The target is the iron-sulfur cluster assembly protein CyaY, from Pseudomonadota.

Target sequence: MDEATFLVAAEATMQQLEAAIEMAAEAADVDVDIDLQAGGVLQLTFEDDSQIIINRHAVAREIWVAARSGGFHFRPEGNQWRGTRDGQDLWSMLTTLISQQVGTTLKLIR

Starting nanobody, numbered sequentially like the target: QVQLVETGGGLVQAGGSLRLSCATSGFTSRNTDMGWYRQAPGKERELVASIFDVGFENYADSVKGRFTISRDNAKNTISLEMNSLKPDDTAVYYCNIYDLLRGDGDNWGQGTQVTVSS

The predicted pose of the binder on its target:
């Protein structure tokens, strides 16, 4: 996948994630500050000031996630984003990470 | 200011080993990924291996099982142990620090040449 194609796909995914996380937080009545910044960084800030940071890395052709439990890399596979270590889906991983952070199960709907 | 200094490159025969080291200074931010990238003639720069602040490692498929990245937080260094080297591993290897909070948060070293002969 060339860089331009990657950036388009990653930006679309970041916008979809922003909307889905906002909807999930509202549905679960949890307070999460959700900010998709210029440059394509999606930053989640929780009530204890902890963060989950989702960004893309053009040279690597990957989406990268930083959370309390570690750093995770996802590469494009067709219309999906798969973890480079274990093949886990990006949306499933974020569901897990966000649910852990807020202390209740959230559902991210694509 | 961030400074990155790579060492350990050179000429090695196929099947041999090299250890690259990168000294970092002026950088202590959380939410950073540190790594090694390479660029062969006529190719784009590609990720080889990276390590997140708490020791989470990621590898390109072409180097899994042969290369090992490590980080020494006390000395602010990262290393790449390269074993079972192949001619296709010939490239300039770059150390990198990437700040996930910035949209283009890359910081690059000047690179070190690795040449693997047949």
């Amino acid at each position: 996948m060339d860089e331009a194609t990657f950036l388009v796909a990653a930006e679309a995914t970041m916008q979809q994630l922003e909307a889905a996380i906002e909807m999930a937080a509202e549905a679960a009545d949890v307070d999460v500050d959700i900010d998709l910044q210029a440059g394509g960084v999606l930053q989640l800030t929780f009530e204890d000031d902890s963060q989950i940071i989702i960004n893309r890395h053009a040279v690597a052709r990957e989406i990268w996630v930083a959370a309390r439990s570690g750093g995770f890399h996802f590469r494009p596979e067709g219309n999906q984003w798969r973890g480079t270590r274990d093949g886990q889906d990006l949306w499933s991983m974020l569901t897990t990470l966000i649910s852990q952070q807020v202390g209740t199960t959230l559902k991210l709907i694509r | 200011q961030v400074q990155l200094v790579e060492t350990g490159g050179g000429l090695v025969q196929a099947g041999g080993s090299l250890r690259l080291s990168c000294a970092t200074s002026g950088f202590t931010s959380r939410n950073t990924d540190m790594g090694w990238y390479r660029q062969a003639p006529g190719k784009e720069r590609e990720l080889v291996a990276s390590i997140f602040d708490v020791g989470f490692e990621n590898y390109a498929d072409s180097v899994k099982g042969r290369f090992t990245i490590s980080r020494d937080n006390a000395k602010n260094t990262i290393s790449l142990e390269m074993n079972s080297l192949k001619p296709d591993d010939t490239a300039v290897y770059y150390c990198n620090i990437y700040d996930l909070l910035r949209g283009d948060g890359d910081n690059w070293g000047q690179g070190t040449q690795v040449t693997v002969s047949s």

All structures and binding outcomes here are computational estimates, and none has been measured.

## Design 1: F56D+L101I

Could F56D+L101I give the binder a tighter hold on the target? Yes, a tighter hold is predicted. In CDR2, F56 lies against target S69 and G70, whereas aspartate meets target G71 and hydrogen-bonds to its backbone. Glycines leave the backbone exposed, which may suit a short polar partner. In CDR3, isoleucine keeps the leucine's contact with target I53. Neither mutation can take sole credit, and both carry forward.

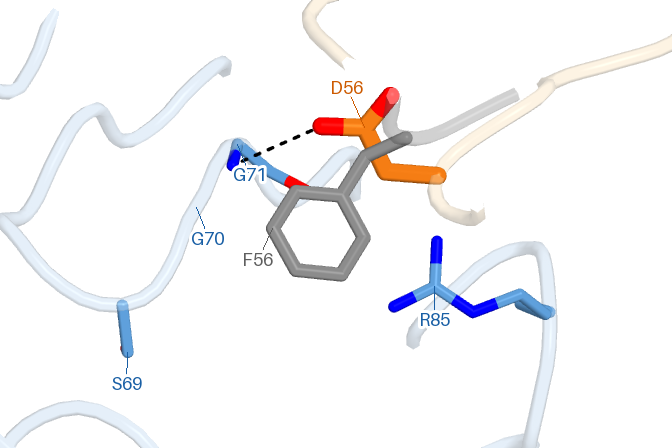
F56D beside target S69, G70, G71 and R85, with the old side chain gray, the new one orange and target residues blue. In every panel, a dashed line is a polar contact in that particular model; the discussion ignores those that don't recur across predictions.

## Design 2: D56P+Y59F

Would you keep the D56P+Y59F variant or drop it? Drop it; predicted binding suffers. Proline touches target R85 but gives up the hydrogen bond to target G71. Binder residue 59 bonds to target R75 through the backbone as either tyrosine or phenylalanine. That makes proline the likelier cause, though the pair does not isolate it.

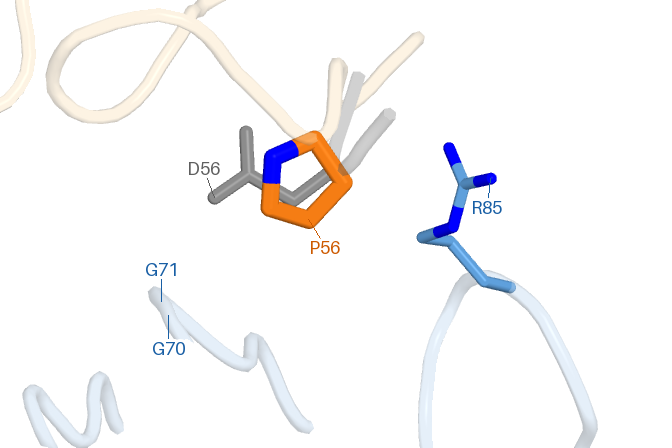
D56P with target G70, G71 and R85.

## Design 3: G105L

What happens to affinity when G105L is introduced into the binder? Predicted affinity rises. This CDR3 glycine has no lasting contact with the target, while leucine reaches target H57 and V59. A nonpolar side chain probably helps by covering the ring and the valine. With G105L added, this becomes the best design so far.

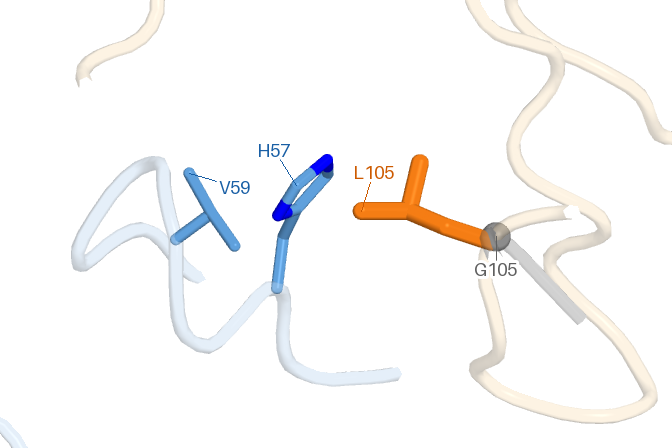
G105L with target H57 and V59.

## Design 4: S50R+L105W

What's the binding verdict on S50R+L105W? Unfavorable: much weaker binding is predicted, and the variant has no reliable placement on the target. Beforehand, S50 in CDR2 rests against target W64, and L105 against target H57 and V59. Both replacements are bulkier, so crowding is plausible, but either could be responsible.

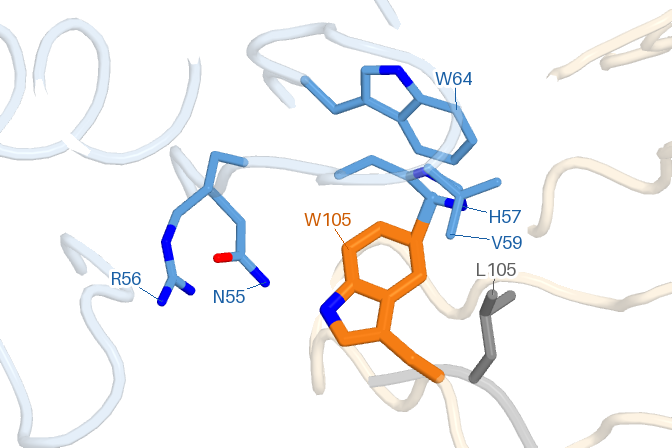
L105W with target N55, R56, H57, V59 and W64.

## Design 5: F52Y+I101Y

Assume F52Y+I101Y were introduced. Is binding predicted to drop? Yes, and sharply. In CDR2, Y52 keeps the phenylalanine's contacts with target A66, G70 and G71. Y101 stays against target I53 and adds a hydrogen bond to target Q51. Farther along CDR3, however, L105 loses target H57 and V59. The larger residue at 101 may displace the loop, although the new hydroxyl at 52 could also carry a cost.

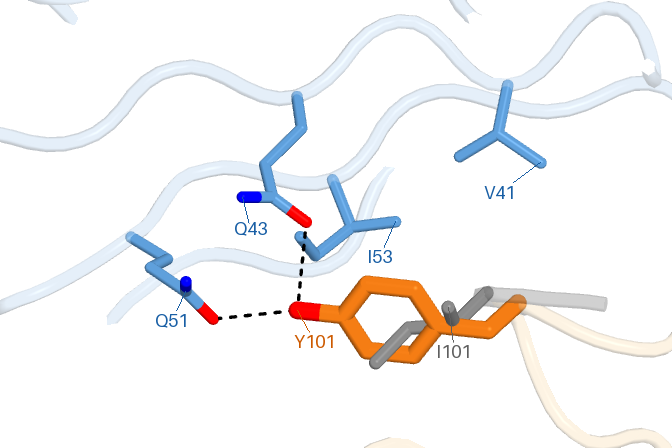
I101Y with target V41, Q43, Q51 and I53.

## Design 6: D33E+Y98D

Could D33E+Y98D tighten the binder's hold? No, the modelled hold is far looser. In CDR1, glutamate preserves the aspartate's contact with target W64 and its hydrogen bond to target H73. In CDR3, Y98 lies against target H57 and W64 and bonds to the backbone of target R56. Aspartate still touches both rings but loses that bond. Putting a small charged group between the rings seems the likelier problem, though the mutations are not separated.

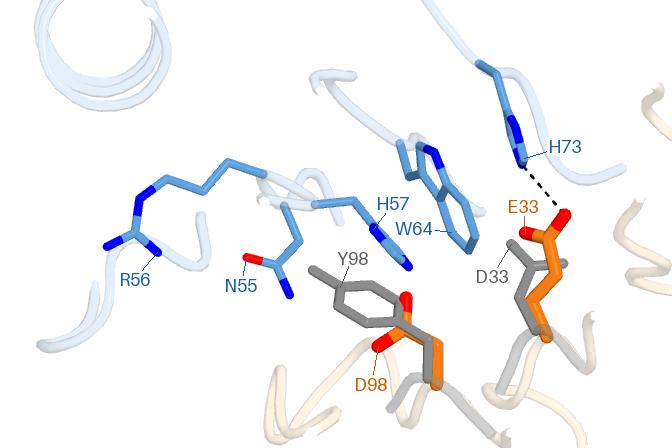
Y98D and D33E with target N55, R56, H57, W64 and H73.

## Design 7: F52R+Y98K

Is F52R+Y98K one to keep or to drop? Drop it; predicted binding suffers badly, and no dependable complex emerges. The binder loses the F52 ring that covers target A66, G70 and G71, and the Y98 ring beside target H57 and W64. Flexible, charged chains may be poor substitutes, because burying a charge costs its favorable contacts with water. Their separate effects are unknown.

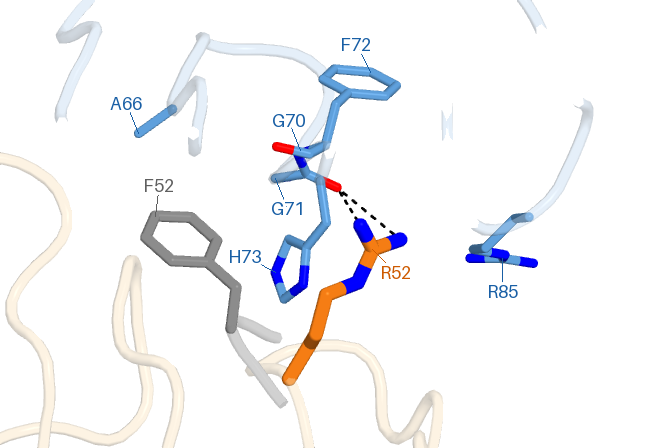
F52R with target A66, G70, G71, F72, H73 and R85.

## Design 8: R102L

How does affinity respond to R102L? It is predicted to fall. This CDR3 arginine only grazes target N55, and leucine finds no stable partner. Binder Y98 gains a hydrogen bond to target N55, but L105 comes away from target H57 and V59. A residue with little direct contact may still matter by shaping its loop.

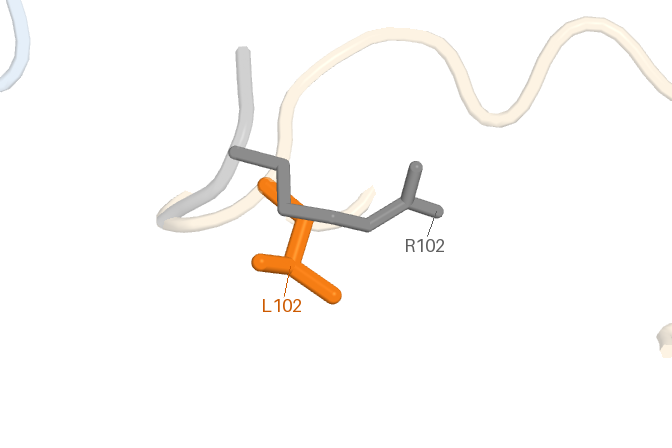
R102L, with no target residue close enough to be drawn.

## Design 9: F52D+G55F

What's the verdict on F52D+G55F? Unfavorable: computed binding is much weaker, with no trustworthy binding position. Aspartate replaces the ring against target A66, G70 and G71 with a charge. Phenylalanine adds bulk where binder G55 just brushes target R85, and may restrict the turn of CDR2. Either change could account for the result.

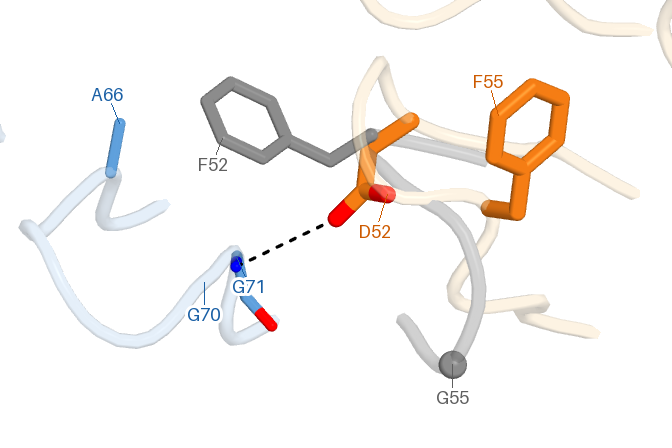
F52D and G55F with target A66, G70 and G71.

## Design 10: G103T

Suppose G103T were introduced. Is binding predicted to drop? Yes, it is. Glycine and threonine alike make only a glancing contact with target N55, so the local contacts do not explain the loss. Elsewhere, binder F52 gains target H73, but F52 and D56 lose target G70, and L100 loses target A66. Perhaps CDR3 needs glycine's flexibility here to seat the binder well.

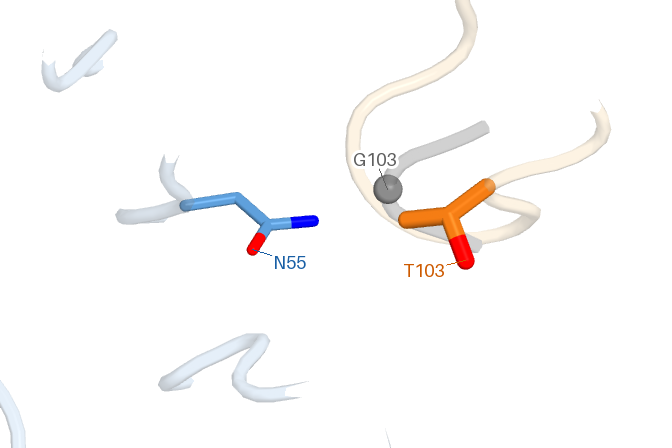
G103T with target N55.

## Design 11: N31G+Y59S

Could N31G+Y59S give the binder a firmer grip? No, a far looser one is expected. In CDR1, N31 leans on target I53, whereas glycine loses that contact and only skims target A66. In CDR2, S59 makes a backbone hydrogen bond to target R75, which Y59 scarcely reaches in the best design so far. Binder E57, meanwhile, loses its backbone bond to target R85. Uncovering the target's isoleucine may contribute, but so may removing the tyrosine's support for CDR2.

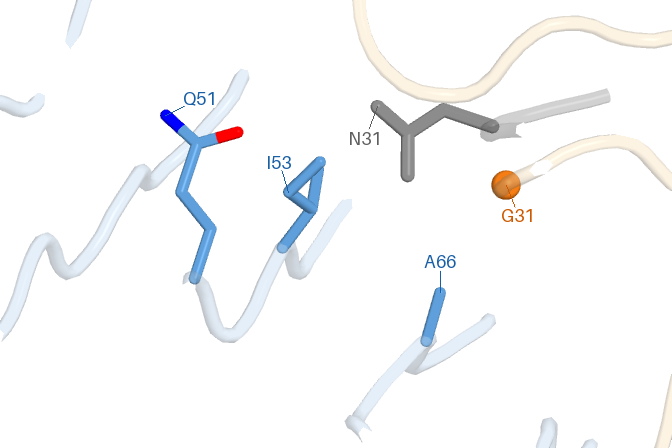
N31G with target Q51, I53 and A66.

## Design 12: Y98Q

Would you keep Y98Q or drop it? Drop it; predicted binding falls steeply. Glutamine still touches target H57 and W64, but trades the hydrogen bond to the target's R56 backbone for one to H57. Binder L105 also loses target H57. This single mutation suggests that touching the same neighbors is not enough, and that the site favors tyrosine's broad ring and the reach of its hydroxyl.

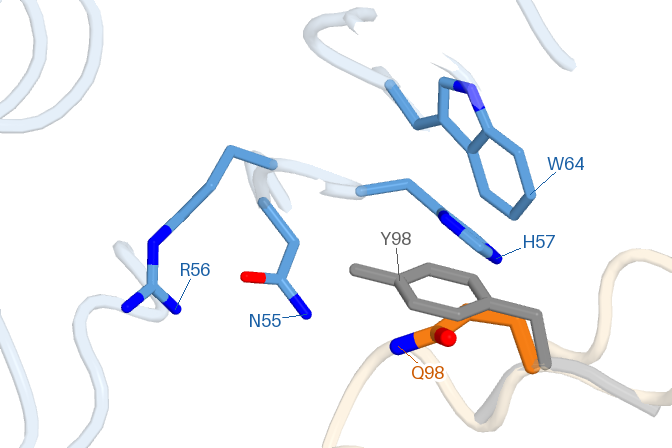
Y98Q with target N55, R56, H57 and W64.

## Design 13: D56Y

What happens to affinity with D56Y? Predicted affinity falls. Aspartate sits against target G70 and G71, bonding to the G71 backbone. Tyrosine spreads over target S69, G70 and F72 and bonds to the S69 backbone instead. As with the starting phenylalanine and the proline, the G71 bond is absent, which suggests it matters more than broad coverage.

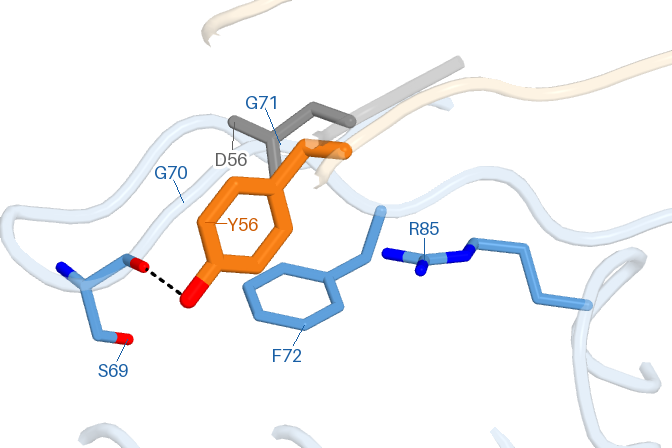
D56Y with target S69, G70, G71, F72 and R85.

## Design 14: D56T

What's the binding verdict on D56T? Indifferent: no real change is predicted. Threonine keeps the contacts with target G70 and G71, including the hydrogen bond to the G71 backbone, and also touches target R85. A short polar side chain appears sufficient, with or without a negative charge. The best design so far retains D56.

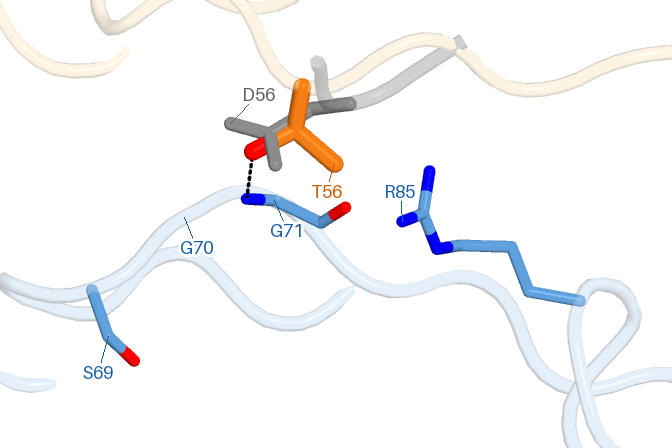
D56T with target S69, G70, G71 and R85.

## Design 15: D33V

Assume D33V were introduced. Is binding predicted to drop? No, it is predicted to rise. Valine keeps the contact with target W64 and gives up the hydrogen bond to target H73, which binder S50 now supplies. Binder L47 and F52 also close in on W64. A nonpolar residue probably suits the tryptophan better than an acid does, and lets its neighbors gather around the ring. D33V carries forward into the best design so far.

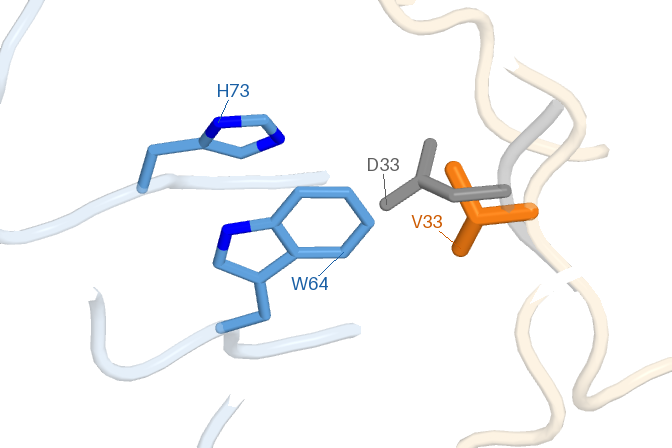
D33V with target W64 and H73.

## Design 16: L100K

Could L100K give the binder a tighter hold? No, the predicted hold is far looser, and the binder's placement becomes uncertain. L100 in CDR3 makes a backbone hydrogen bond to target N55, which lysine could in principle also make, so that bond does not explain the result. A charge may be unwelcome near the nonpolar target residues I53, W64 and A66, or leucine may help hold the loop's shape.

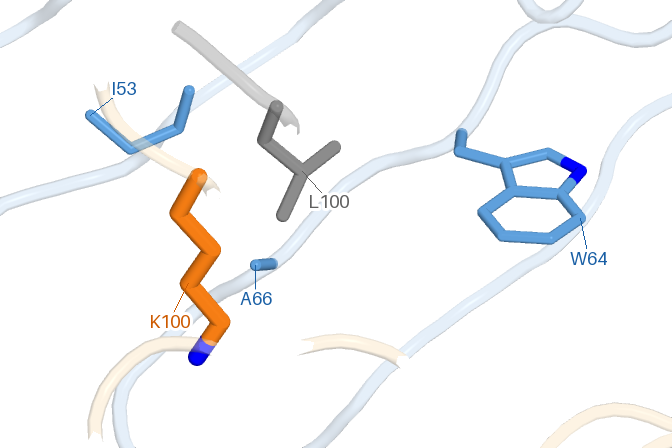
L100K laid onto the earlier design's pose, with target I53, W64 and A66.

## Design 17: Y98G

Would you keep or drop Y98G? Drop it; modelled binding suffers greatly, and no convincing arrangement of the complex remains. Glycine removes both the ring against target H57 and W64 and the hydroxyl that can reach the target's R56 backbone. Together with the aspartate, lysine and glutamine variants, this points to binder Y98 as an anchor.

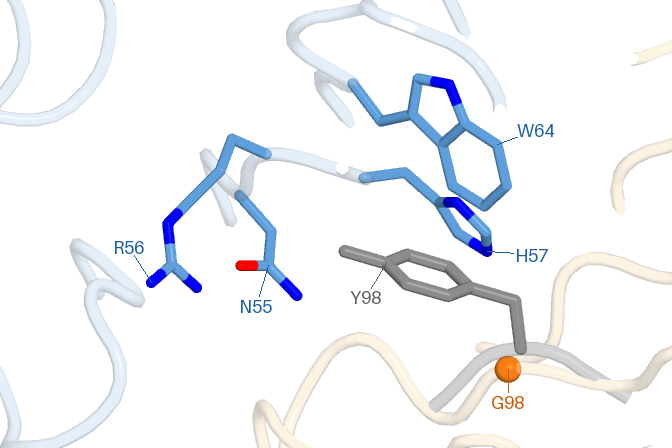
Y98G with target N55, R56, H57 and W64.

## What the target wants

The best design overall is design 15, carrying D33V+F56D+L101I+G105L. It is predicted to bind far better than the starting nanobody, with a confidently modelled interface.

Final sequence: QVQLVETGGGLVQAGGSLRLSCATSGFTSRNTVMGWYRQAPGKERELVASIFDVGDENYADSVKGRFTISRDNAKNTISLEMNSLKPDDTAVYYCNIYDLIRGDLDNWGQGTQVTVSS

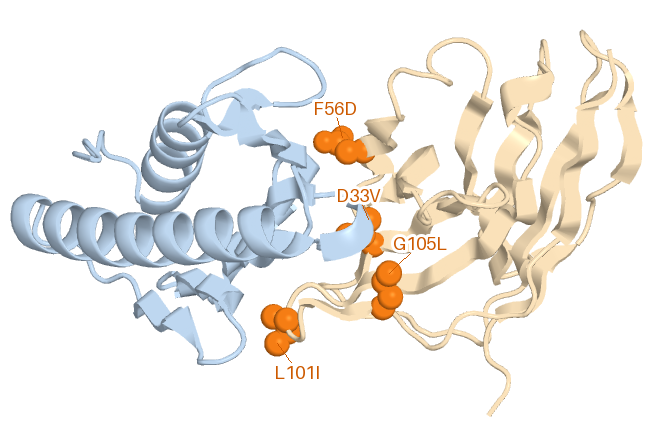
The whole final complex, with the target pale blue, the binder pale orange and side chains that differ from the start as orange spheres.

The predictions favor a largely nonpolar cover over target W64, provided by binder V33, L47, F52 and Y98, with the small S50 bonding to target H73. Tyrosine at 98 has especially strong support, since every variant replacing it fares far worse. Phenylalanine also seems preferred at 52, although it is only ever changed alongside another residue.

Around this center, the models favor leucine at binder position 105 against target H57 and V59, an aliphatic residue at 101 against target I53, and leucine at 100. Binder position 56 suits a short polar side chain, aspartate or threonine, that can bond to the target's G71 backbone. The final model also has salt bridges from binder E44, D56 and D61 to target R61, R85 and R75 respectively, though the threonine result suggests the charge at 56 is dispensable.

The predictions argue against lysine at binder position 100, a ring at 56, leucine at 102 and threonine at 103, even though R102 and G103 hardly meet the target. Paired mutations add more tentative warnings against bulk at 50, 55, 101 and 105, charge at 52, and trimming N31 or Y59. Above all, they favor keeping the aromatic center intact and adding modest nonpolar side chains around it.